Side-chain substitutions in an antibody Fv directed at a DUF211 protein

The target is a DUF211 domain-containing protein from unclassified Candidatus Bathyarchaeota.

Target sequence: MVKKGIRHIVLDVLKPHQPGLPEFAEYICELKEVNRADVSLIEMDERTDSLKVVIDGNSVNFENLKEHISKIGAVIHSVDQVIVEEYPSRQQ

Starting Fv, numbered sequentially along each chain: VH: QVQLQQSGAELVKPGASVKLSCKASGYTFTYPIIYWVKQRPGQGLEWIGEILLETGNTNFNEKFKSKATLTVDKSSSTAYMQLSSLTSEDSAVYYCTRMKRYYYWGQGTLVTVSA VL: DIQMTQSPASLSVSVGETVTITCRASENIFDALAWYQQKQGKSPQLLVYAAEYLEDGVPSRFSGSGSGTQYSLKINSLQSEDFGSYYCQHNLKGRITFGGGTKLEIK

All structures and binding outcomes described here are computational predictions, not measurements.

The first trial makes light-chain Tyr49Asn, which is predicted to bind far worse than its parent, the starting design. This framework tyrosine rests against target Lys32, where an aromatic ring suits the long hydrocarbon portion of a lysine. The asparagine variant yields no reliable model of the complex, so its contacts cannot be assessed, and Tyr49 stays.

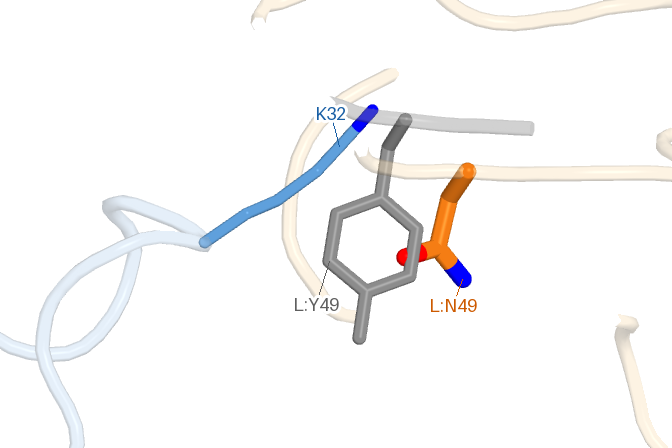
Light-chain Tyr49Asn beside target Lys32, with the old side chain in gray, the new one in orange and target residues in blue. Here and below, any dashes link polar atoms that lie close in one sampled model; the discussion ignores those that don't recur across predictions.

In silico, light-chain Phe30Leu and Asn91Asp together should raise affinity. In CDR-L1, Phe30 only grazes target Asn61, whereas the backbone of Leu30 hydrogen-bonds to it. Position 91, in CDR-L3, keeps its backbone hydrogen bond to target Asn64. The smaller leucine may let its loop settle closer, but contacts also shift elsewhere and neither substitution can take sole credit. The double variant becomes the parent.

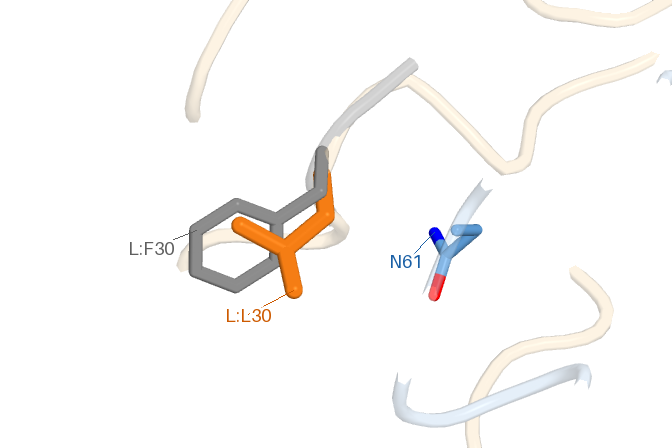
Light-chain Phe30Leu beside target Asn61.

For the light-chain Tyr53Lys variant, predicted affinity improves. The CDR-L2 tyrosine lies against target Asn58 and Arg90, while the lysine hydrogen-bonds to the Asn58 backbone. A flexible side chain ending in a charged donor seems better suited to this loop than a ring does. Lys53 is carried forward.

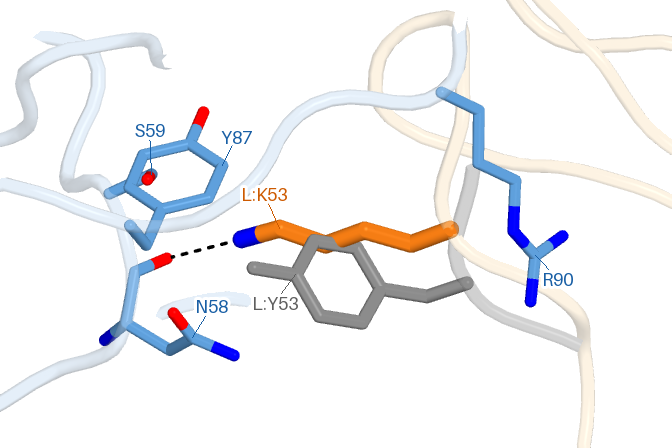
Light-chain Tyr53Lys with target Asn58, Ser59, Tyr87 and Arg90.

Modelling of light-chain Leu30Trp indicates impaired binding. The backbone hydrogen bond to target Asn61 survives, but the contact that leucine makes with target Glu63 in this parent disappears. The bulky indole may fit the space poorly, and Leu30 is retained.

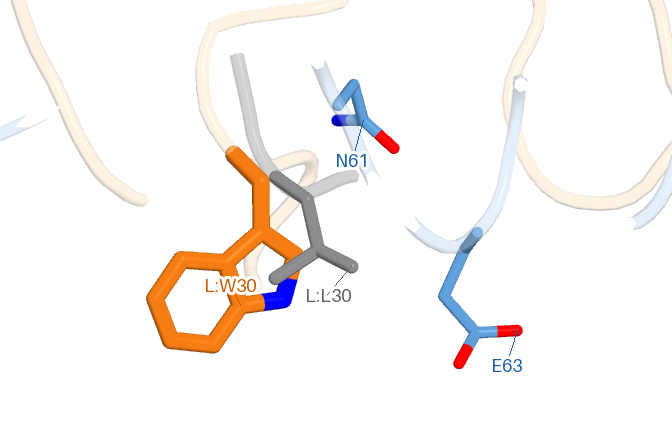
Light-chain Leu30Trp with target Asn61 and Glu63.

If the binder acquires heavy-chain Tyr31Ser and light-chain Lys53Tyr, the complex is expected to be much less stable. Tyr31, in CDR-H1, covers target Pro19, Glu23 and Tyr27, a partly hydrophobic surface with which the small serine makes no lasting contact. Tyr53 exchanges the hydrogen bond to the target Asn58 backbone for one to Tyr87. Either change could contribute, and neither is kept.

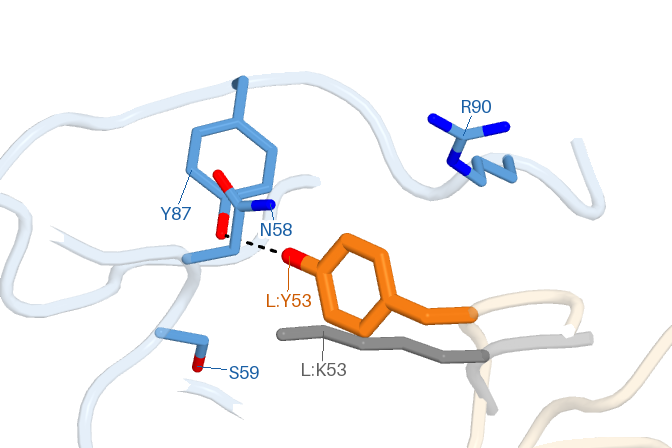
Light-chain Lys53Tyr with target Asn58, Ser59, Tyr87 and Arg90.

Relative to the parent, light-chain Glu52Val is predicted to bind about equally well. Valine preserves the contact with target Lys3 but gives up hydrogen bonds to target Ser89 and the Arg90 backbone, while light-chain Lys53 gains one to target Asn58. The lost bonds, near the end of the target chain, may be worth little or may be offset by that gain. The parent keeps Glu52.

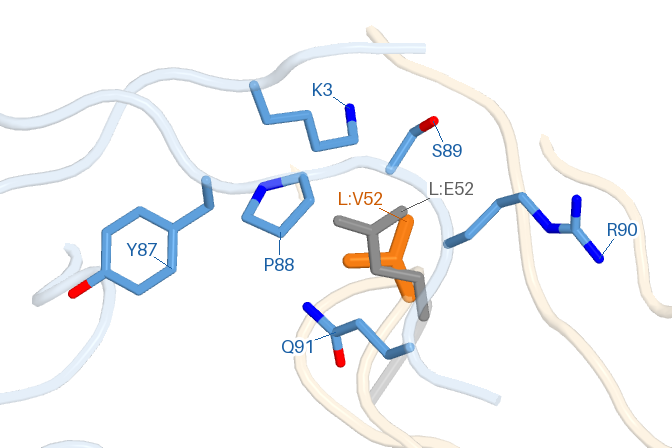
Light-chain Glu52Val with target Lys3 and the segment from Tyr87 to Gln91.

By computation, light-chain Asp31Tyr should lower affinity sharply. Asp31, in CDR-L1, forms a salt bridge with Lys3 on a target strand. Tyrosine can lean on that lysine but cannot balance its charge, and the backbone of light-chain Gly66 also loses its hydrogen bond to Lys3. Packing appears to be a poor replacement for the ion pair, and Asp31 stays.

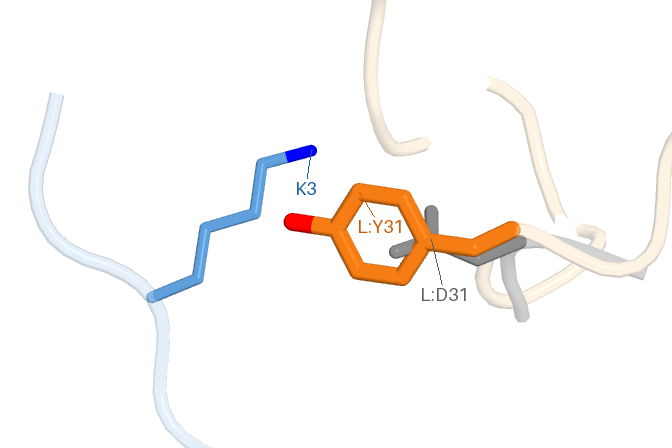
Light-chain Asp31Tyr beside target Lys3.

With heavy-chain Pro32Leu, the computed affinity improves. The CDR-H1 proline makes no persistent contact, and leucine only brushes target Glu30. Nearby, heavy-chain Lys100 comes to rest against Glu30, while heavy-chain Ile33 leaves target Tyr27. These contacts do not clearly explain the gain, although removing the proline may let the loop adjust. This variant becomes the parent.

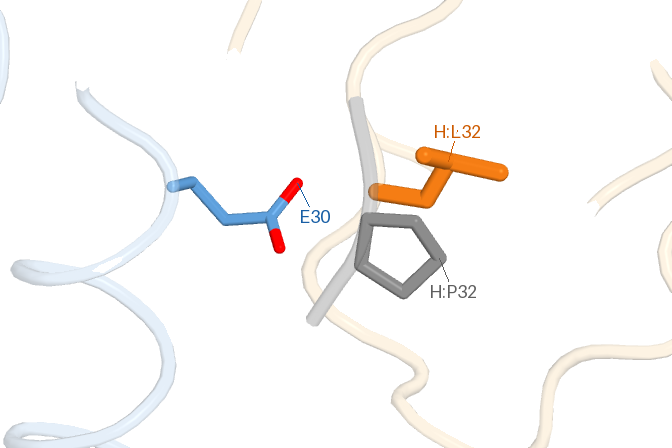
Heavy-chain Pro32Leu beside target Glu30.

The prediction for heavy-chain Tyr31His with light-chain Asp31Asn is severely impaired binding. In the parent, the tyrosine lies on target Pro19, Tyr27 and Ile72, and the aspartate pairs with target Lys3. Histidine offers a smaller, more polar ring, and asparagine has no charge. No dependable binding geometry emerges, so the damage cannot be apportioned, and both are discarded.

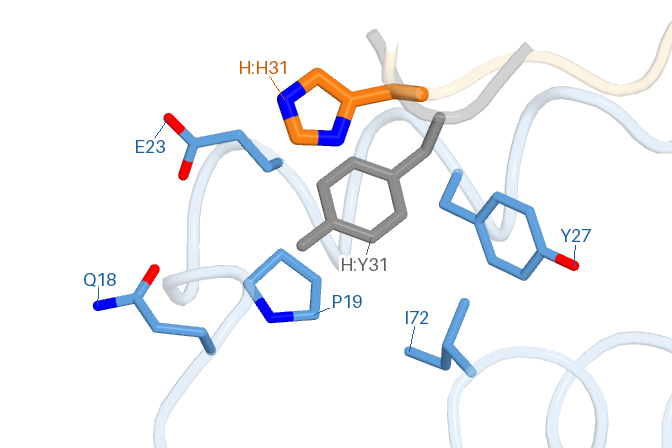
Heavy-chain Tyr31His with target Gln18, Pro19, Glu23, Tyr27 and Ile72.

Should the binder take on light-chain Asp31Lys, the modelled complex becomes far less stable. The salt bridge to target Lys3 disappears, and the new lysine finds no steady partner, as would be expected of like charges. Heavy-chain Lys100 and Arg101 also lose their packing against target Glu30 and Lys32, respectively. The parent is unchanged.

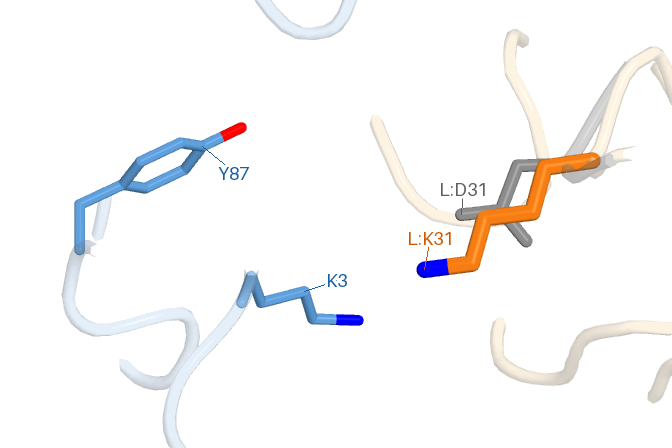
Light-chain Asp31Lys with target Lys3 and Tyr87.

Compared with the parent, light-chain Lys53Tyr on its own is predicted to bind worse. Tyrosine touches target Asn58 and Arg90 and hydrogen-bonds to Tyr87, yet forfeits the bond to the Asn58 backbone. Lys53 therefore stays. The decline is milder than when heavy-chain Tyr31Ser accompanied this reversion, which suggests that the serine carried its own cost, although the parents differ.

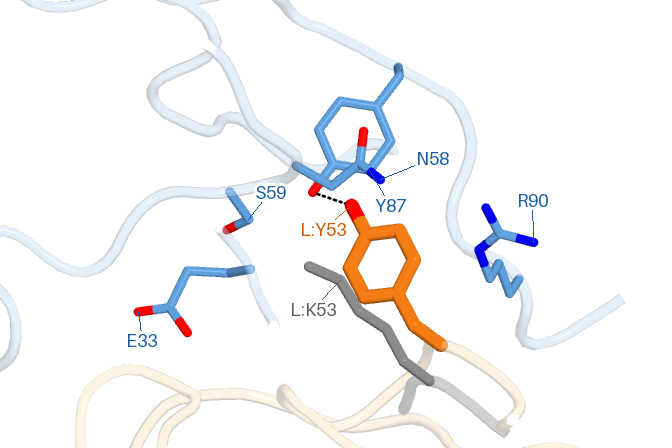
Light-chain Lys53Tyr with target Glu33, Asn58, Ser59, Tyr87 and Arg90.

In silico, heavy-chain Tyr27Ile combined with light-chain Leu30Gly should greatly reduce affinity. Heavy-chain position 27 has no sustained target contact with either residue. Gly30 loses the backbone hydrogen bond to target Asn61, perhaps because glycine loosens the loop, and a new bond from light-chain Asp31 to Asn61 evidently does not compensate. An indirect effect of Ile27 cannot be excluded, and the pair is set aside.

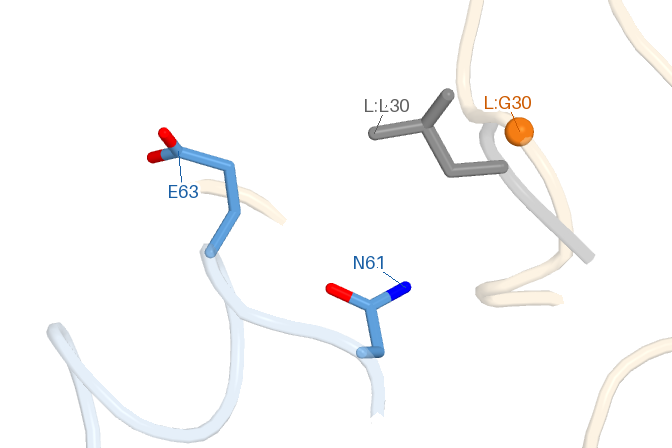
Light-chain Leu30Gly with target Asn61 and Glu63.

For the light-chain Asp31Glu variant, predicted affinity declines. Glutamate conserves the charge, but the salt bridge to target Lys3 gives way to a marginal contact, and light-chain Glu52 loses its hold on target Ser89. The extra methylene probably misplaces the carboxylate. The penalty is smaller than with tyrosine or lysine, but Asp31 is still preferred.

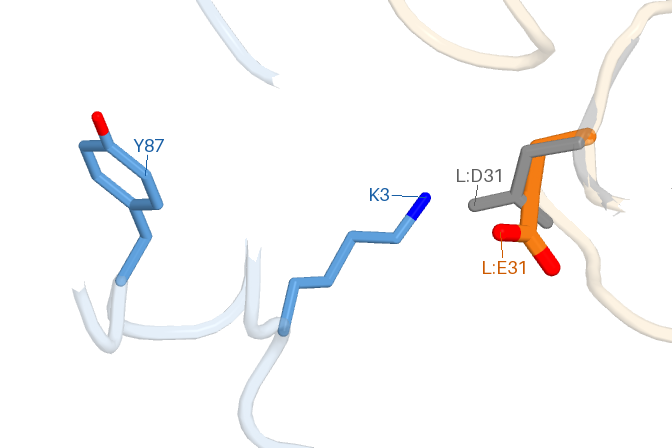
Light-chain Asp31Glu with target Lys3 and Tyr87.

Modelling of light-chain Tyr49Asn, now in the current parent, points to greatly impaired binding. Asparagine still touches target Lys32, but it offers less surface than the ring, and heavy-chain Tyr103 loses its contact with the same lysine. The two tyrosines may hold Lys32 cooperatively, and Tyr49 is retained.

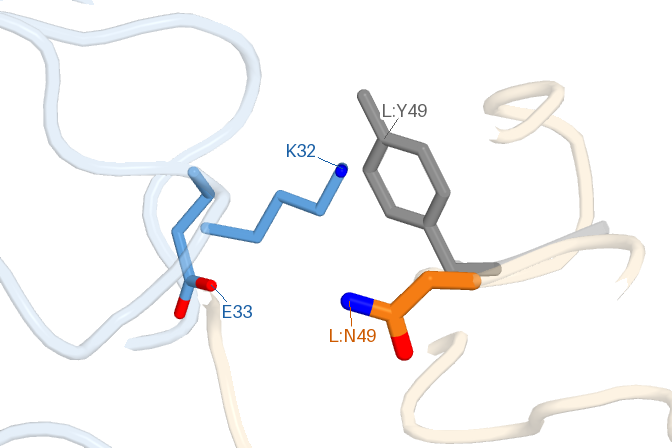
Light-chain Tyr49Asn with target Lys32 and Glu33.

Assuming the binder acquires heavy-chain Phe29Ile and light-chain Glu55Ala, the complex is predicted to be less stable. Phe29, in CDR-H1, spans Glu26 and Glu30 on a target helix, whereas isoleucine reaches only Glu30. Ala55, in CDR-L2, cannot form the salt bridge that glutamate makes with target Lys32. Both losses are plausible causes, and neither substitution is adopted.

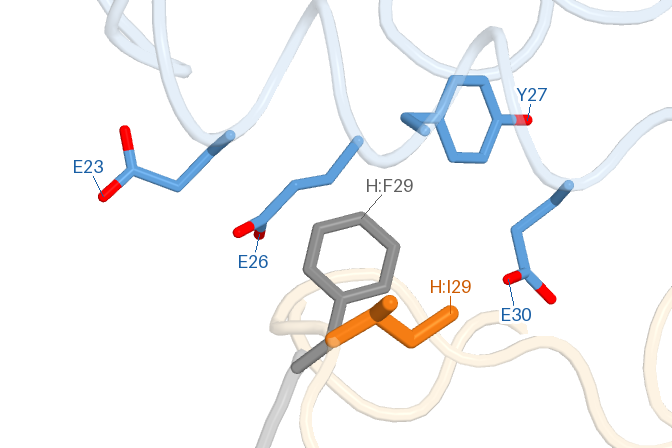
Heavy-chain Phe29Ile with target Glu23, Glu26, Tyr27 and Glu30.

Against the parent, heavy-chain Arg101His with light-chain Asp91Asn is expected to bind far worse. Arg101, in CDR-H3, hydrogen-bonds to the target backbone at Cys29, Leu31, Lys32 and Val34, where a helix runs into a loop, and its own backbone pairs with that of Glu30. Histidine, shorter and largely uncharged, maintains none of this, although heavy-chain Lys100 takes over the bonds to Cys29 and Glu30. Light-chain position 91 keeps its bond to target Asn64, so the arginine is the likelier, though unproven, source of the decline. The parent stands.

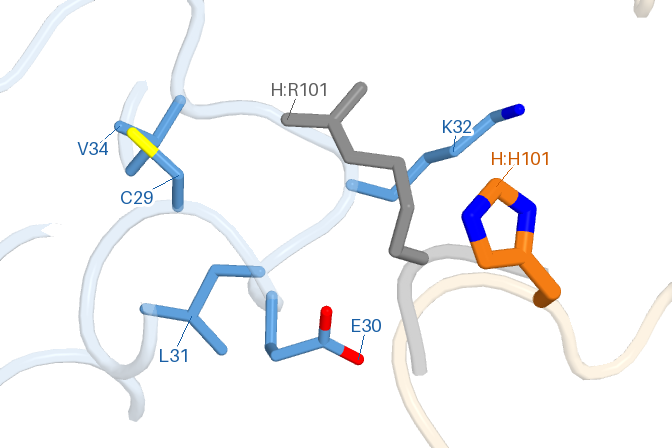
Heavy-chain Arg101His with target Cys29, Glu30, Leu31, Lys32 and Val34.

By computation, light-chain Asp31Ser should lower affinity substantially. Short and neutral, serine scarcely reaches target Lys3, and the salt bridge is lost. Together with the other variants at this position, this suggests that both the charge and the length of aspartate matter. Asp31 is kept.

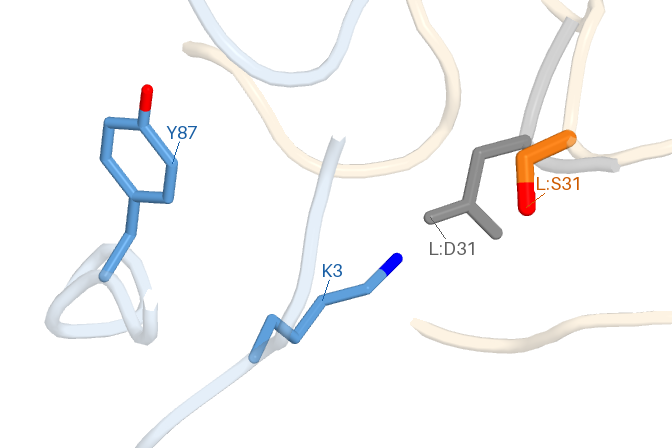
Light-chain Asp31Ser with target Lys3 and Tyr87.

The best design overall carries heavy-chain Pro32Leu and light-chain Phe30Leu, Tyr53Lys and Asn91Asp. Its interface is modelled with confidence, and it is predicted to bind far better than the starting design.

Final sequence: VH: QVQLQQSGAELVKPGASVKLSCKASGYTFTYLIIYWVKQRPGQGLEWIGEILLETGNTNFNEKFKSKATLTVDKSSSTAYMQLSSLTSEDSAVYYCTRMKRYYYWGQGTLVTVSA VL: DIQMTQSPASLSVSVGETVTITCRASENILDALAWYQQKQGKSPQLLVYAAEKLEDGVPSRFSGSGSGTQYSLKINSLQSEDFGSYYCQHDLKGRITFGGGTKLEIK

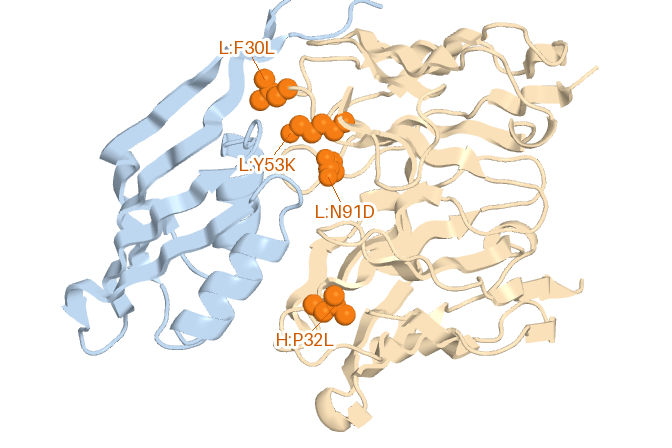
The whole final complex, with the target in pale blue, the binder in pale orange and side chains that differ from the start as orange spheres.

The predictions favor a binder that engages target Lys3 and Lys32 with matched side chains. Lys3 calls for a short acid at light-chain position 31, and Lys32 for the aromatic ring of light-chain Tyr49, accompanied by heavy-chain Tyr103 and the charge of light-chain Glu55. The target backbone from Cys29 to Val34 appears to want the long, positive donor of heavy-chain Arg101, while heavy-chain Tyr31 and Phe29 cover the Pro19 and Tyr27 patch and the adjoining helix. Support for Glu55, Arg101, Tyr31 and Phe29 comes from paired substitutions and is less certain. Heavy-chain Arg98 and Glu50 form salt bridges with target Glu30 and Lys71, but remain untested.

The models also prefer lysine at light-chain position 53, donating to the target Asn58 backbone, a medium-sized aliphatic residue at light-chain position 30, and leucine over proline at heavy-chain position 32. Light-chain position 52 tolerates valine. The changes to avoid are neutralizing, reversing or lengthening light-chain Asp31, restoring tyrosine at light-chain position 53, placing tryptophan or probably glycine at light-chain position 30, and shrinking the aromatic and arginine side chains that carry the interface.